Student: The site on CutA, the divalent-cation tolerance protein, poses a mixed chemical problem. Greasy helix residues sit among lysine, arginine and acidic side chains, with aromatic residues on nearby strands. A binder has to cover the grease without leaving charges unpaired. Here are the target and the starting nanobody, each numbered sequentially along its chain.
Target, CutA: MTASIIYVTVGDQKEAHLIASTIVEERLVSSVNIVDSVRSYYWWSSDVQQREEFLLIAKTRTTGVDAAIERIRAIHSYECPCIVSWPIGKGNKDYLEWIGRETEGTEMG
Starting nanobody: QVQLVESGGGLAQAGGSLRLSCAASGRTENIAIYAWFRQPPGKEREFVAAGLRKSSSPYYADSVKGRFTISRDNAKNTVYLQMNSLKPEDTAVYYCAARVKVSSGPGYLEEYWGQGTQVTVSS

Tutor: One caution: the structures, and every effect on binding we discuss, come from a prediction model's scoring of the interface, not from measurement. In the starting model, CDR2 lies over the target's helices, while CDR3 reaches Asp12, Trp44 and the loop around Ser77.

Student: The first mutant carries two substitutions, Tyr59 to Arg in CDR2 and Lys101 to His in CDR3. The binder's Tyr59 rests against the target's Lys14, His17 and Leu18. Lys101 hydrogen-bonds to the backbone of Ala74 and lies against Ser77 and Glu79. What follows?

Tutor: This mutant is expected to be a weaker binder, so the starting design remains the current lead. Neither new side chain is placed reliably, so its contacts can't be read. Arg59 may suffer from bringing positive charge near Lys14, but the pair doesn't show which substitution costs more.

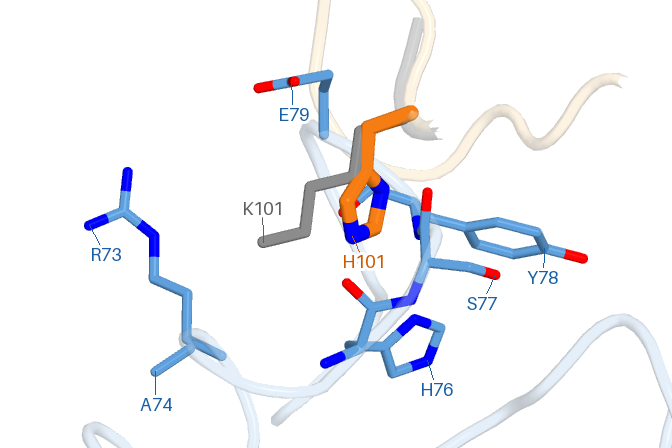
Lys101 to His, laid onto the earlier design's pose, with the target's Arg73, Ala74, His76, Ser77, Tyr78 and Glu79; old side chain gray, new one orange, target residues blue. Throughout, dashed lines are the polar contacts of just the one model drawn; some don't hold up in repeat predictions, and the text doesn't count them.

Student: Next, Arg99 to Leu in CDR3. Arg99 forms a salt bridge with the target's Asp12.

Tutor: The prediction is a weaker binder, and the current lead stays. Leu99 has no dependable position in the model. Leucine has no charge to offer Asp12, which probably explains the loss.

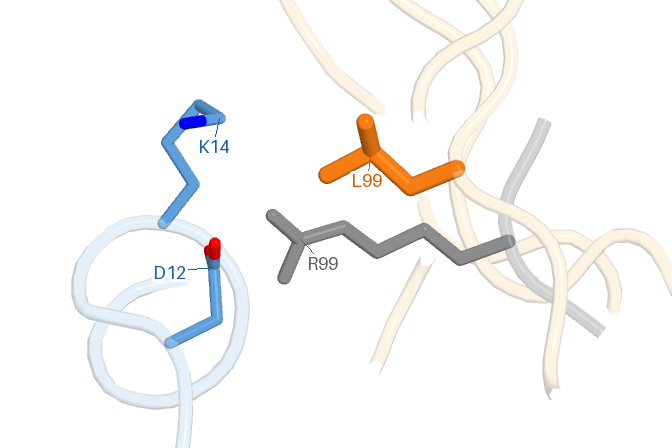
Arg99 to Leu, with the target's Asp12 and Lys14.

Student: Now a CDR3 pair, Ser104 to Gly and Leu109 to Gln. Ser104 sits against the target's Trp44, and Leu109 against Tyr78.

Tutor: Here the mutant is expected to be a far stronger binder, and it becomes the current lead with both substitutions. Gly104 makes a backbone hydrogen bond to Trp44. Gln109 hydrogen-bonds to Ser77 and still touches Tyr78. A polar side chain plausibly suits Ser77 better than leucine does, though the two changes can't be credited separately.

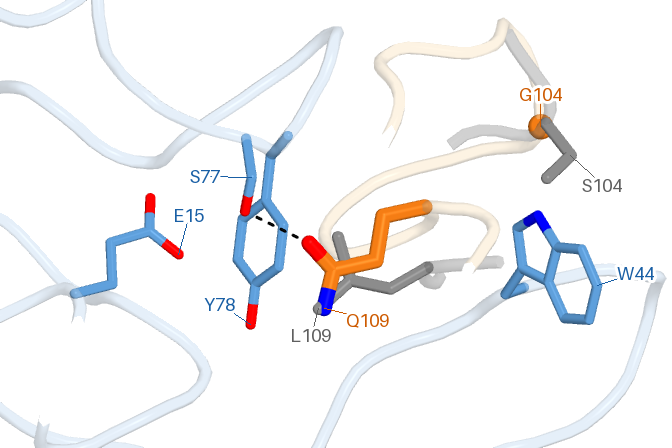
Ser104 to Gly and Leu109 to Gln, with the target's Glu15, Trp44, Ser77 and Tyr78.

Student: On that lead, Pro106 to Ala in CDR3. Pro106 only grazes the target's Tyr42, Trp44 and Cys80.

Tutor: It's expected to be a weaker binder, so Pro106 stays. Ala106 keeps just a faint touch on Cys80, and Gln109 loses its contact with Ser77, although Ser103 gains a backbone hydrogen bond to Glu79. The smaller side chain probably covers less of the aromatic surface.

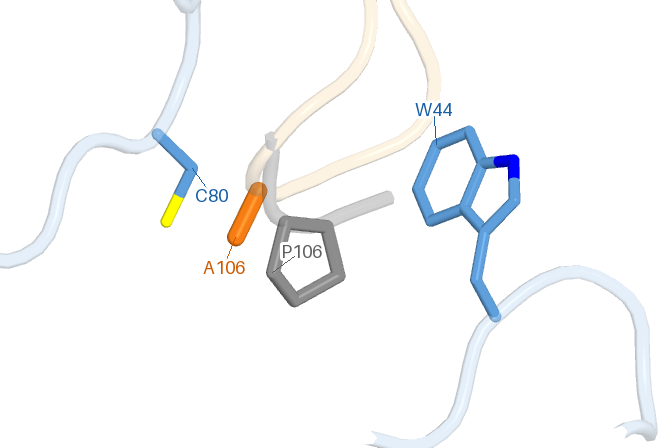
Pro106 to Ala, with the target's Trp44 and Cys80.

Student: Then two CDR2 substitutions, Leu52 to Ser and Pro58 to Thr. Leu52 nestles against the target's Leu18 and Ile75, while Pro58 lightly meets Leu18.

Tutor: A far weaker binder is expected, and the current lead is unchanged. Ser52 has only slight contact with Leu18 and Ile75, and Thr58 skims Leu18 and Ser21. Hydrogen bonds from Lys54 and Ser55 also vanish, while Ser57 gains one to Thr22. A small polar side chain is a poor replacement for leucine on a greasy patch, but this mutant alone can't separate the two changes.

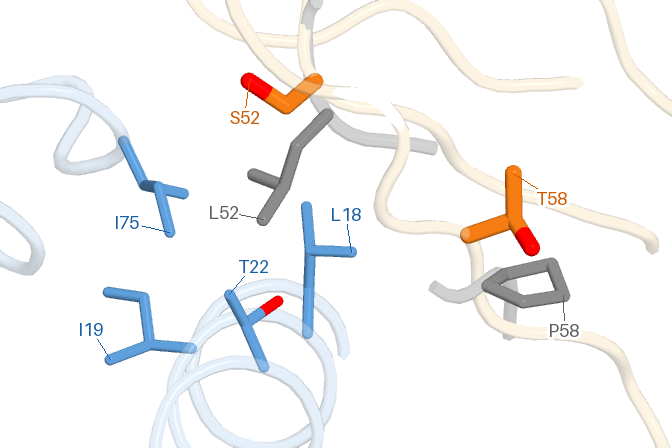
Leu52 to Ser and Pro58 to Thr, with the target's Leu18, Ile19, Thr22 and Ile75.

Student: What about Gly105 to Tyr in CDR3? Gly105 comes just within reach of the target's Trp44 and Cys80.

Tutor: That substitution is expected to make a weaker binder, so glycine stays. Tyr105 does lie against Tyr42 and Trp44, but Gln109 loses its contact with Ser77. The added bulk may disturb its neighbors more than the aromatic contact repays.

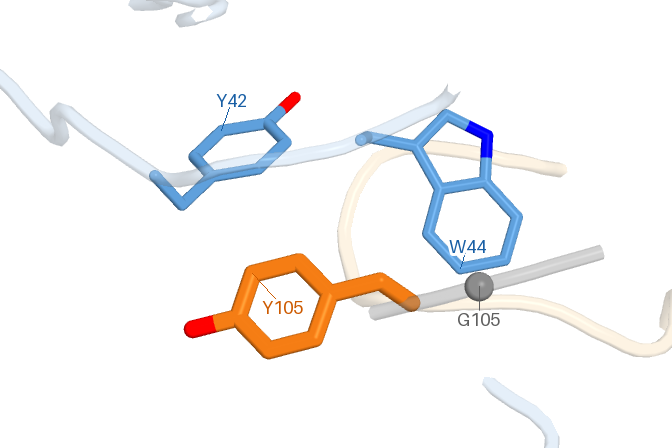
Gly105 to Tyr, with the target's Tyr42 and Trp44.

Student: Back to CDR2, with Tyr59 to His alone. Tyr59 still covers the target's Lys14, His17 and Leu18.

Tutor: The mutant is expected to be a far weaker binder, and the lead keeps Tyr59. His59 isn't placed with any certainty. Histidine is smaller and more polar, so it probably covers Leu18 less well.

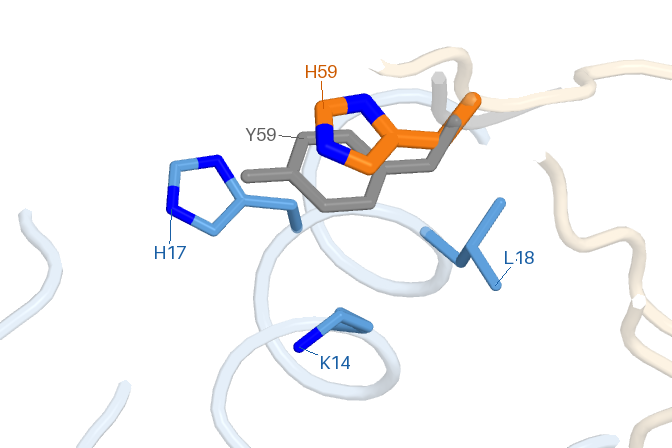
Tyr59 to His, with the target's Lys14, His17 and Leu18.

Student: Another CDR2 pair is Ser57 to Gly and Tyr59 to Leu. Ser57 hydrogen-bonds to the target's Ser21, and Tyr59 has the contacts we just described.

Tutor: Again the forecast is a far weaker binder, with no change of lead. Neither new residue has a trustworthy position. Glycine has no side chain to replace serine's hydrogen bond, a likely part of the loss, but Leu59's share is unknown.

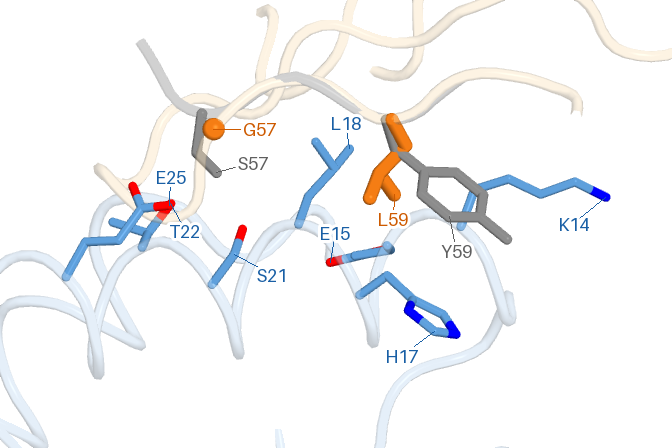
Ser57 to Gly and Tyr59 to Leu, laid onto the earlier design's pose, with the target's Lys14, Glu15, His17, Leu18, Ser21, Thr22 and Glu25.

Student: In CDR3, Ser103 to Asn comes with Pro106 to Arg. Ser103 brushes the target's Glu79, and Pro106 skims Tyr42, Trp44 and Cys80.

Tutor: Expect a weaker binder; the current lead holds. Arg106 lies against Trp44 and Cys80, and Asn103 still only brushes Glu79. Leu52 reaches Ile19 and Gly104 gains a backbone hydrogen bond to Glu79, yet Lys101 loses its hydrogen bonds to the backbone of Arg73 and Ala74. Those losses may outweigh the gains, whichever substitution causes them.

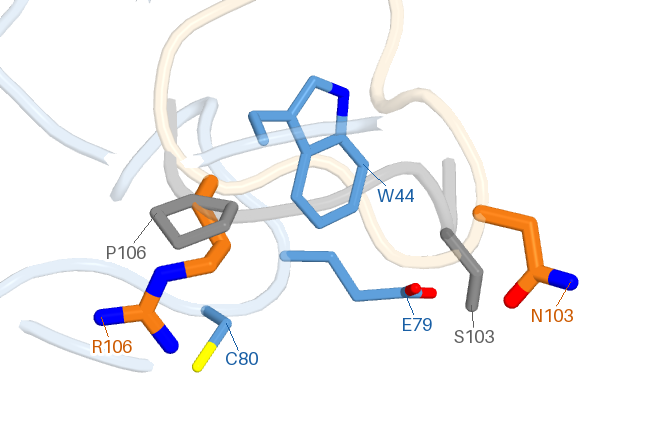
Ser103 to Asn and Pro106 to Arg, with the target's Trp44, Glu79 and Cys80.

Student: Gly105 to Leu tries a greasy side chain where glycine has only faint contact with the target's Trp44 and Cys80.

Tutor: This one, too, is expected to be a weaker binder, so Gly105 remains. Leu105 rests on Trp44, but Ile33 loses Ser77 and Lys101 now lies near the like-charged Arg73. As with tyrosine, extra bulk here may cost more than its new contact returns.

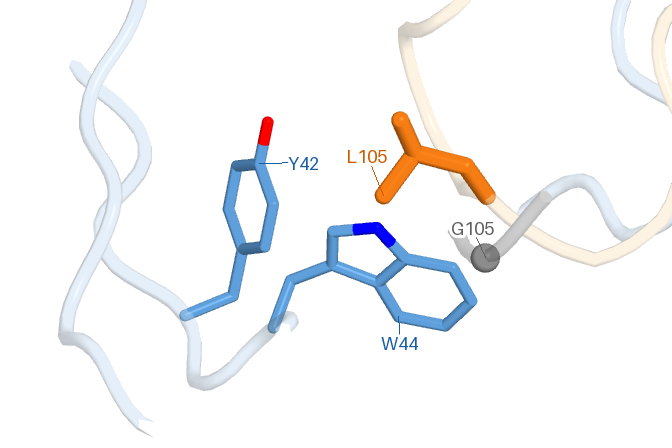
Gly105 to Leu, with the target's Tyr42 and Trp44.

Student: Now Pro58 to Thr by itself. Pro58 makes light contact with the target's Leu18.

Tutor: On its own, it's expected to be a stronger binder, and the current lead now carries Thr58. Thr58 touches Leu18 as lightly as proline did, while neighboring Ser57 gains hydrogen bonds to Thr22. Gln109 loses its contact with Ser77. The Ser57 bonds may account for the gain. The result also points to Leu52 to Ser as the damaging half of the earlier pair.

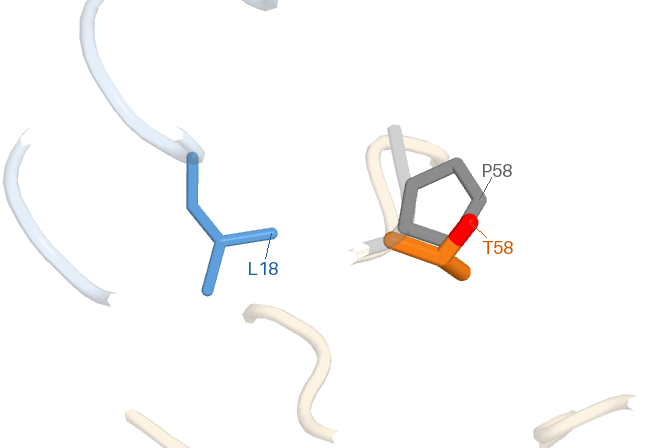
Pro58 to Thr, with the target's Leu18.

Student: On the Thr58 lead, Ala32 to Val in CDR1 joins Pro106 to Ala. Ala32 sits against the target's Ser77, and Pro106 grazes Tyr42 and Cys80.

Tutor: A weaker binder is expected, and neither substitution is kept. Val32 still meets Ser77, and Ala106 has only slight contacts. Ile33 loses Ser77, and Lys101 loses its bond to the backbone of Ala74. Since Pro106 to Ala was unfavorable alone, valine can't be singled out.

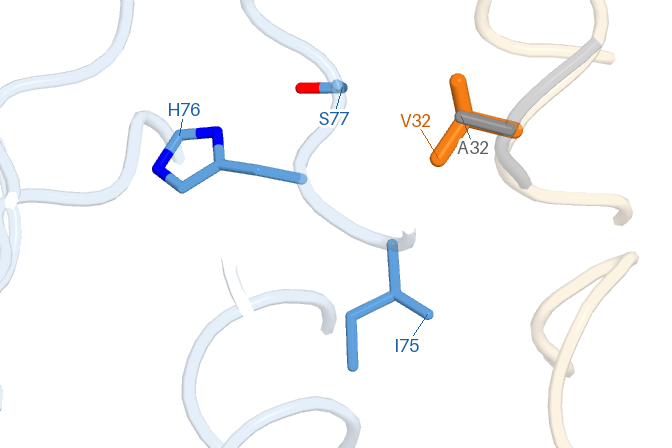
Ala32 to Val, with the target's Ile75, His76 and Ser77.

Student: Val102 to Ser is paired with Gly105 to Tyr. Val102 just meets the target's Glu79, and Gly105 just meets Trp44.

Tutor: The two designs are expected to bind about equally well, so the current lead stays. Ser102 forms a backbone-to-backbone hydrogen bond with Glu79, and Tyr105 lies against Tyr42 and Trp44. The new bond may offset the cost of a bulky residue 105, but the pair can't prove it.

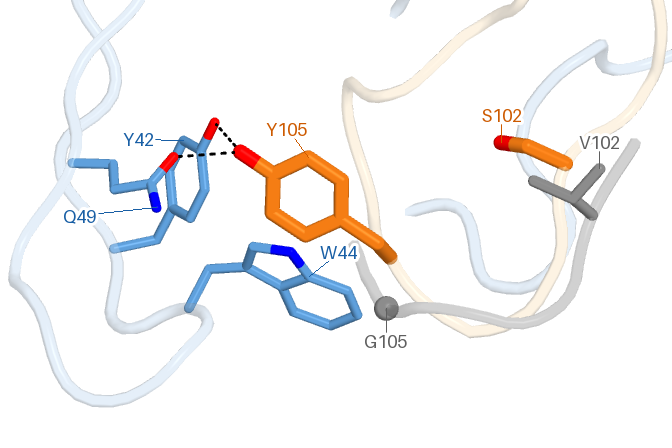
Val102 to Ser and Gly105 to Tyr, with the target's Tyr42, Trp44 and Gln49.

Student: And Val102 to Thr with Tyr108 to Phe? Val102 touches the target's Glu79 lightly, as Tyr108 does Ser77, Tyr78 and Glu79.

Tutor: No real change in binding is expected, and the lead is kept. Thr102 still has only a light touch on Glu79, while Phe108 settles against Trp44. That aromatic contact brings no visible benefit, and the contacts don't say why.

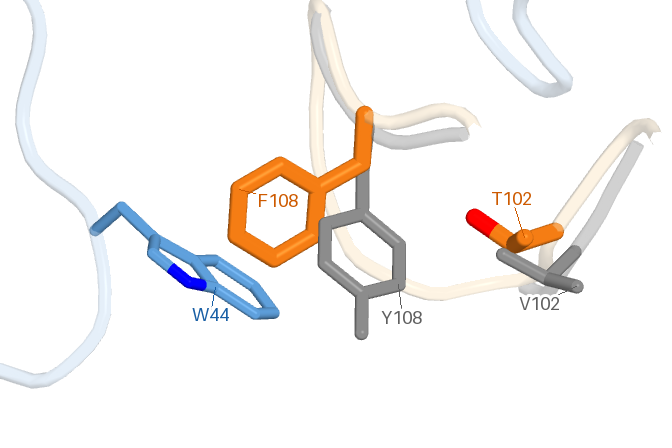
Val102 to Thr and Tyr108 to Phe, with the target's Trp44.

Student: Ala32 to His changes CDR1 alone, where alanine rests on the target's Ser77.

Tutor: It's expected to be a weaker binder, so Ala32 stays. His32 shifts to faint contact with Ile75 and His76. Ser57 gains Glu25 and Pro106 gains Tyr42, but Ile33 loses Ser77, Lys101 loses Ala74 and Gln109 loses Tyr78. The larger, polar ring probably fits less well than alanine.

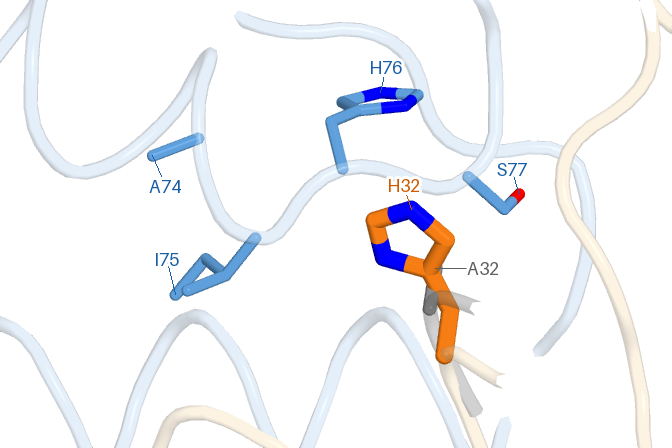
Ala32 to His, with the target's Ala74, Ile75, His76 and Ser77.

Student: Tyr59 to Leu returns, now with Ser103 to Ile. Tyr59 covers the target's Lys14, His17 and Leu18, and Ser103 brushes Glu79.

Tutor: This mutant is expected to be a stronger binder, and both substitutions enter the current lead. Leu59 keeps all three of tyrosine's contacts, and Ile103 still only brushes Glu79. Ser57 gains a hydrogen bond to Glu25, though Lys101 sits near like-charged Arg73. Leucine's greasy side chain plausibly suits Leu18, but the share due to Ile103 is unknown.

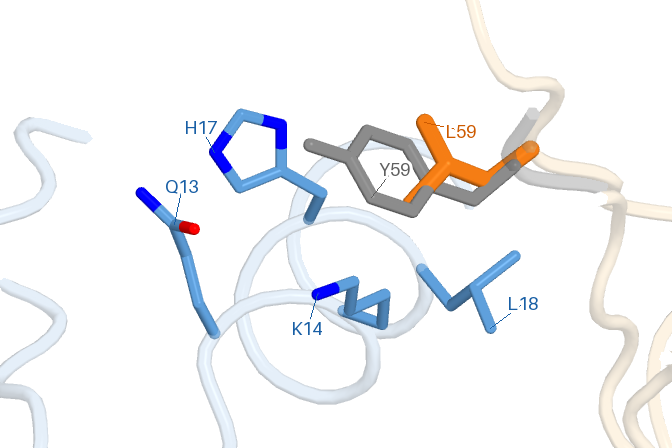
Tyr59 to Leu, with the target's Gln13, Lys14, His17 and Leu18.

Student: Lys101 to Arg comes with Gly107 to Gln. Lys101 hydrogen-bonds to the backbone of the target's Arg73, Ala74 and His76, and touches Ser77. Gly107 makes a backbone hydrogen bond to Arg51.

Tutor: The pair is expected to be a weaker binder, leaving the lead as it was. Arg101 keeps the bonds to Ala74 and His76 but loses Arg73, while reaching Tyr78 and Glu79. Gln107 keeps the Arg51 bond and adds one to Glu53. More contacts but weaker predicted binding: the model's contacts don't explain it.

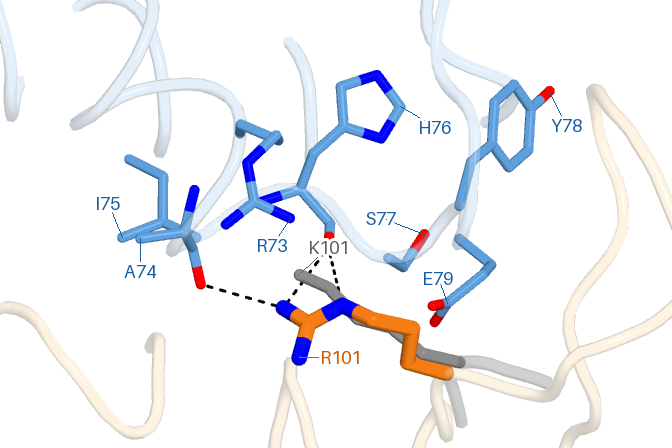
Lys101 to Arg, with the target's Arg73, Ala74, Ile75, His76, Ser77, Tyr78 and Glu79.

Student: Arg99 to Tyr is joined by Pro106 to Ala. Arg99 holds its salt bridge to the target's Asp12, and Pro106 rests on Tyr42.

Tutor: Expect a far weaker binder; the lead keeps Arg99 and Pro106. Tyr99 hardly meets Asp12, Ala106 moves to Cys80, and Lys101 loses its bond to Ala74. Losing the charge pair is a likely contributor, alongside the unfavorable alanine.

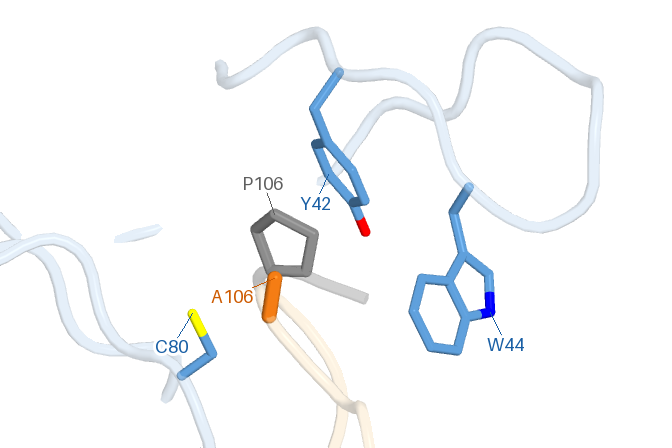
Pro106 to Ala, with the target's Tyr42, Trp44 and Cys80.

Student: So which design comes out best, and what does this target want?

Tutor: The best is the lead with Thr58, Leu59, Ile103, Gly104 and Gln109. It's expected to be a far stronger binder than the starting design, though its modelled interface is only moderately certain.
Best design: QVQLVESGGGLAQAGGSLRLSCAASGRTENIAIYAWFRQPPGKEREFVAAGLRKSSSTLYADSVKGRFTISRDNAKNTVYLQMNSLKPEDTAVYYCAARVKVIGGPGYQEEYWGQGTQVTVSS

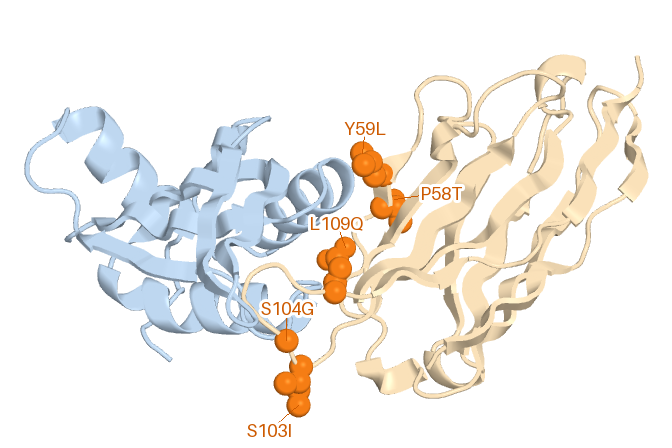
The whole final complex, with the target pale blue, the nanobody pale orange and the side chains that differ from the start shown as orange spheres.

Tutor: The predictions favor a greasy CDR2 over the target's helices. Leu52 should stay hydrophobic against Leu18 and Ile75. Position 59 wants a side chain that covers Lys14, His17 and Leu18: tyrosine and leucine serve, histidine doesn't, and arginine looks poor, though it was tried only in a pair. Beside them, Thr58 is preferred to proline, and Ser57 should probably keep its hydrogen bonds to Ser21, Thr22 and Glu25.

In CDR3, position 99 wants a positive charge for Asp12. Lys101 seems best left alone, though its replacements came only in pairs. Gly104 and Gln109 suit Trp44, Ser77 and Tyr78 as a pair. Pro106 is worth keeping, since alanine is unfavorable in every mutant that has it. In CDR1, small Ala32 is the safer choice near Ser77.

What to avoid is polar residues on the greasy patch, loss of the charge facing Asp12, and bulk at Gly105 simply to gain contact with Trp44. A new contact helps only if it doesn't cost the neighbors theirs.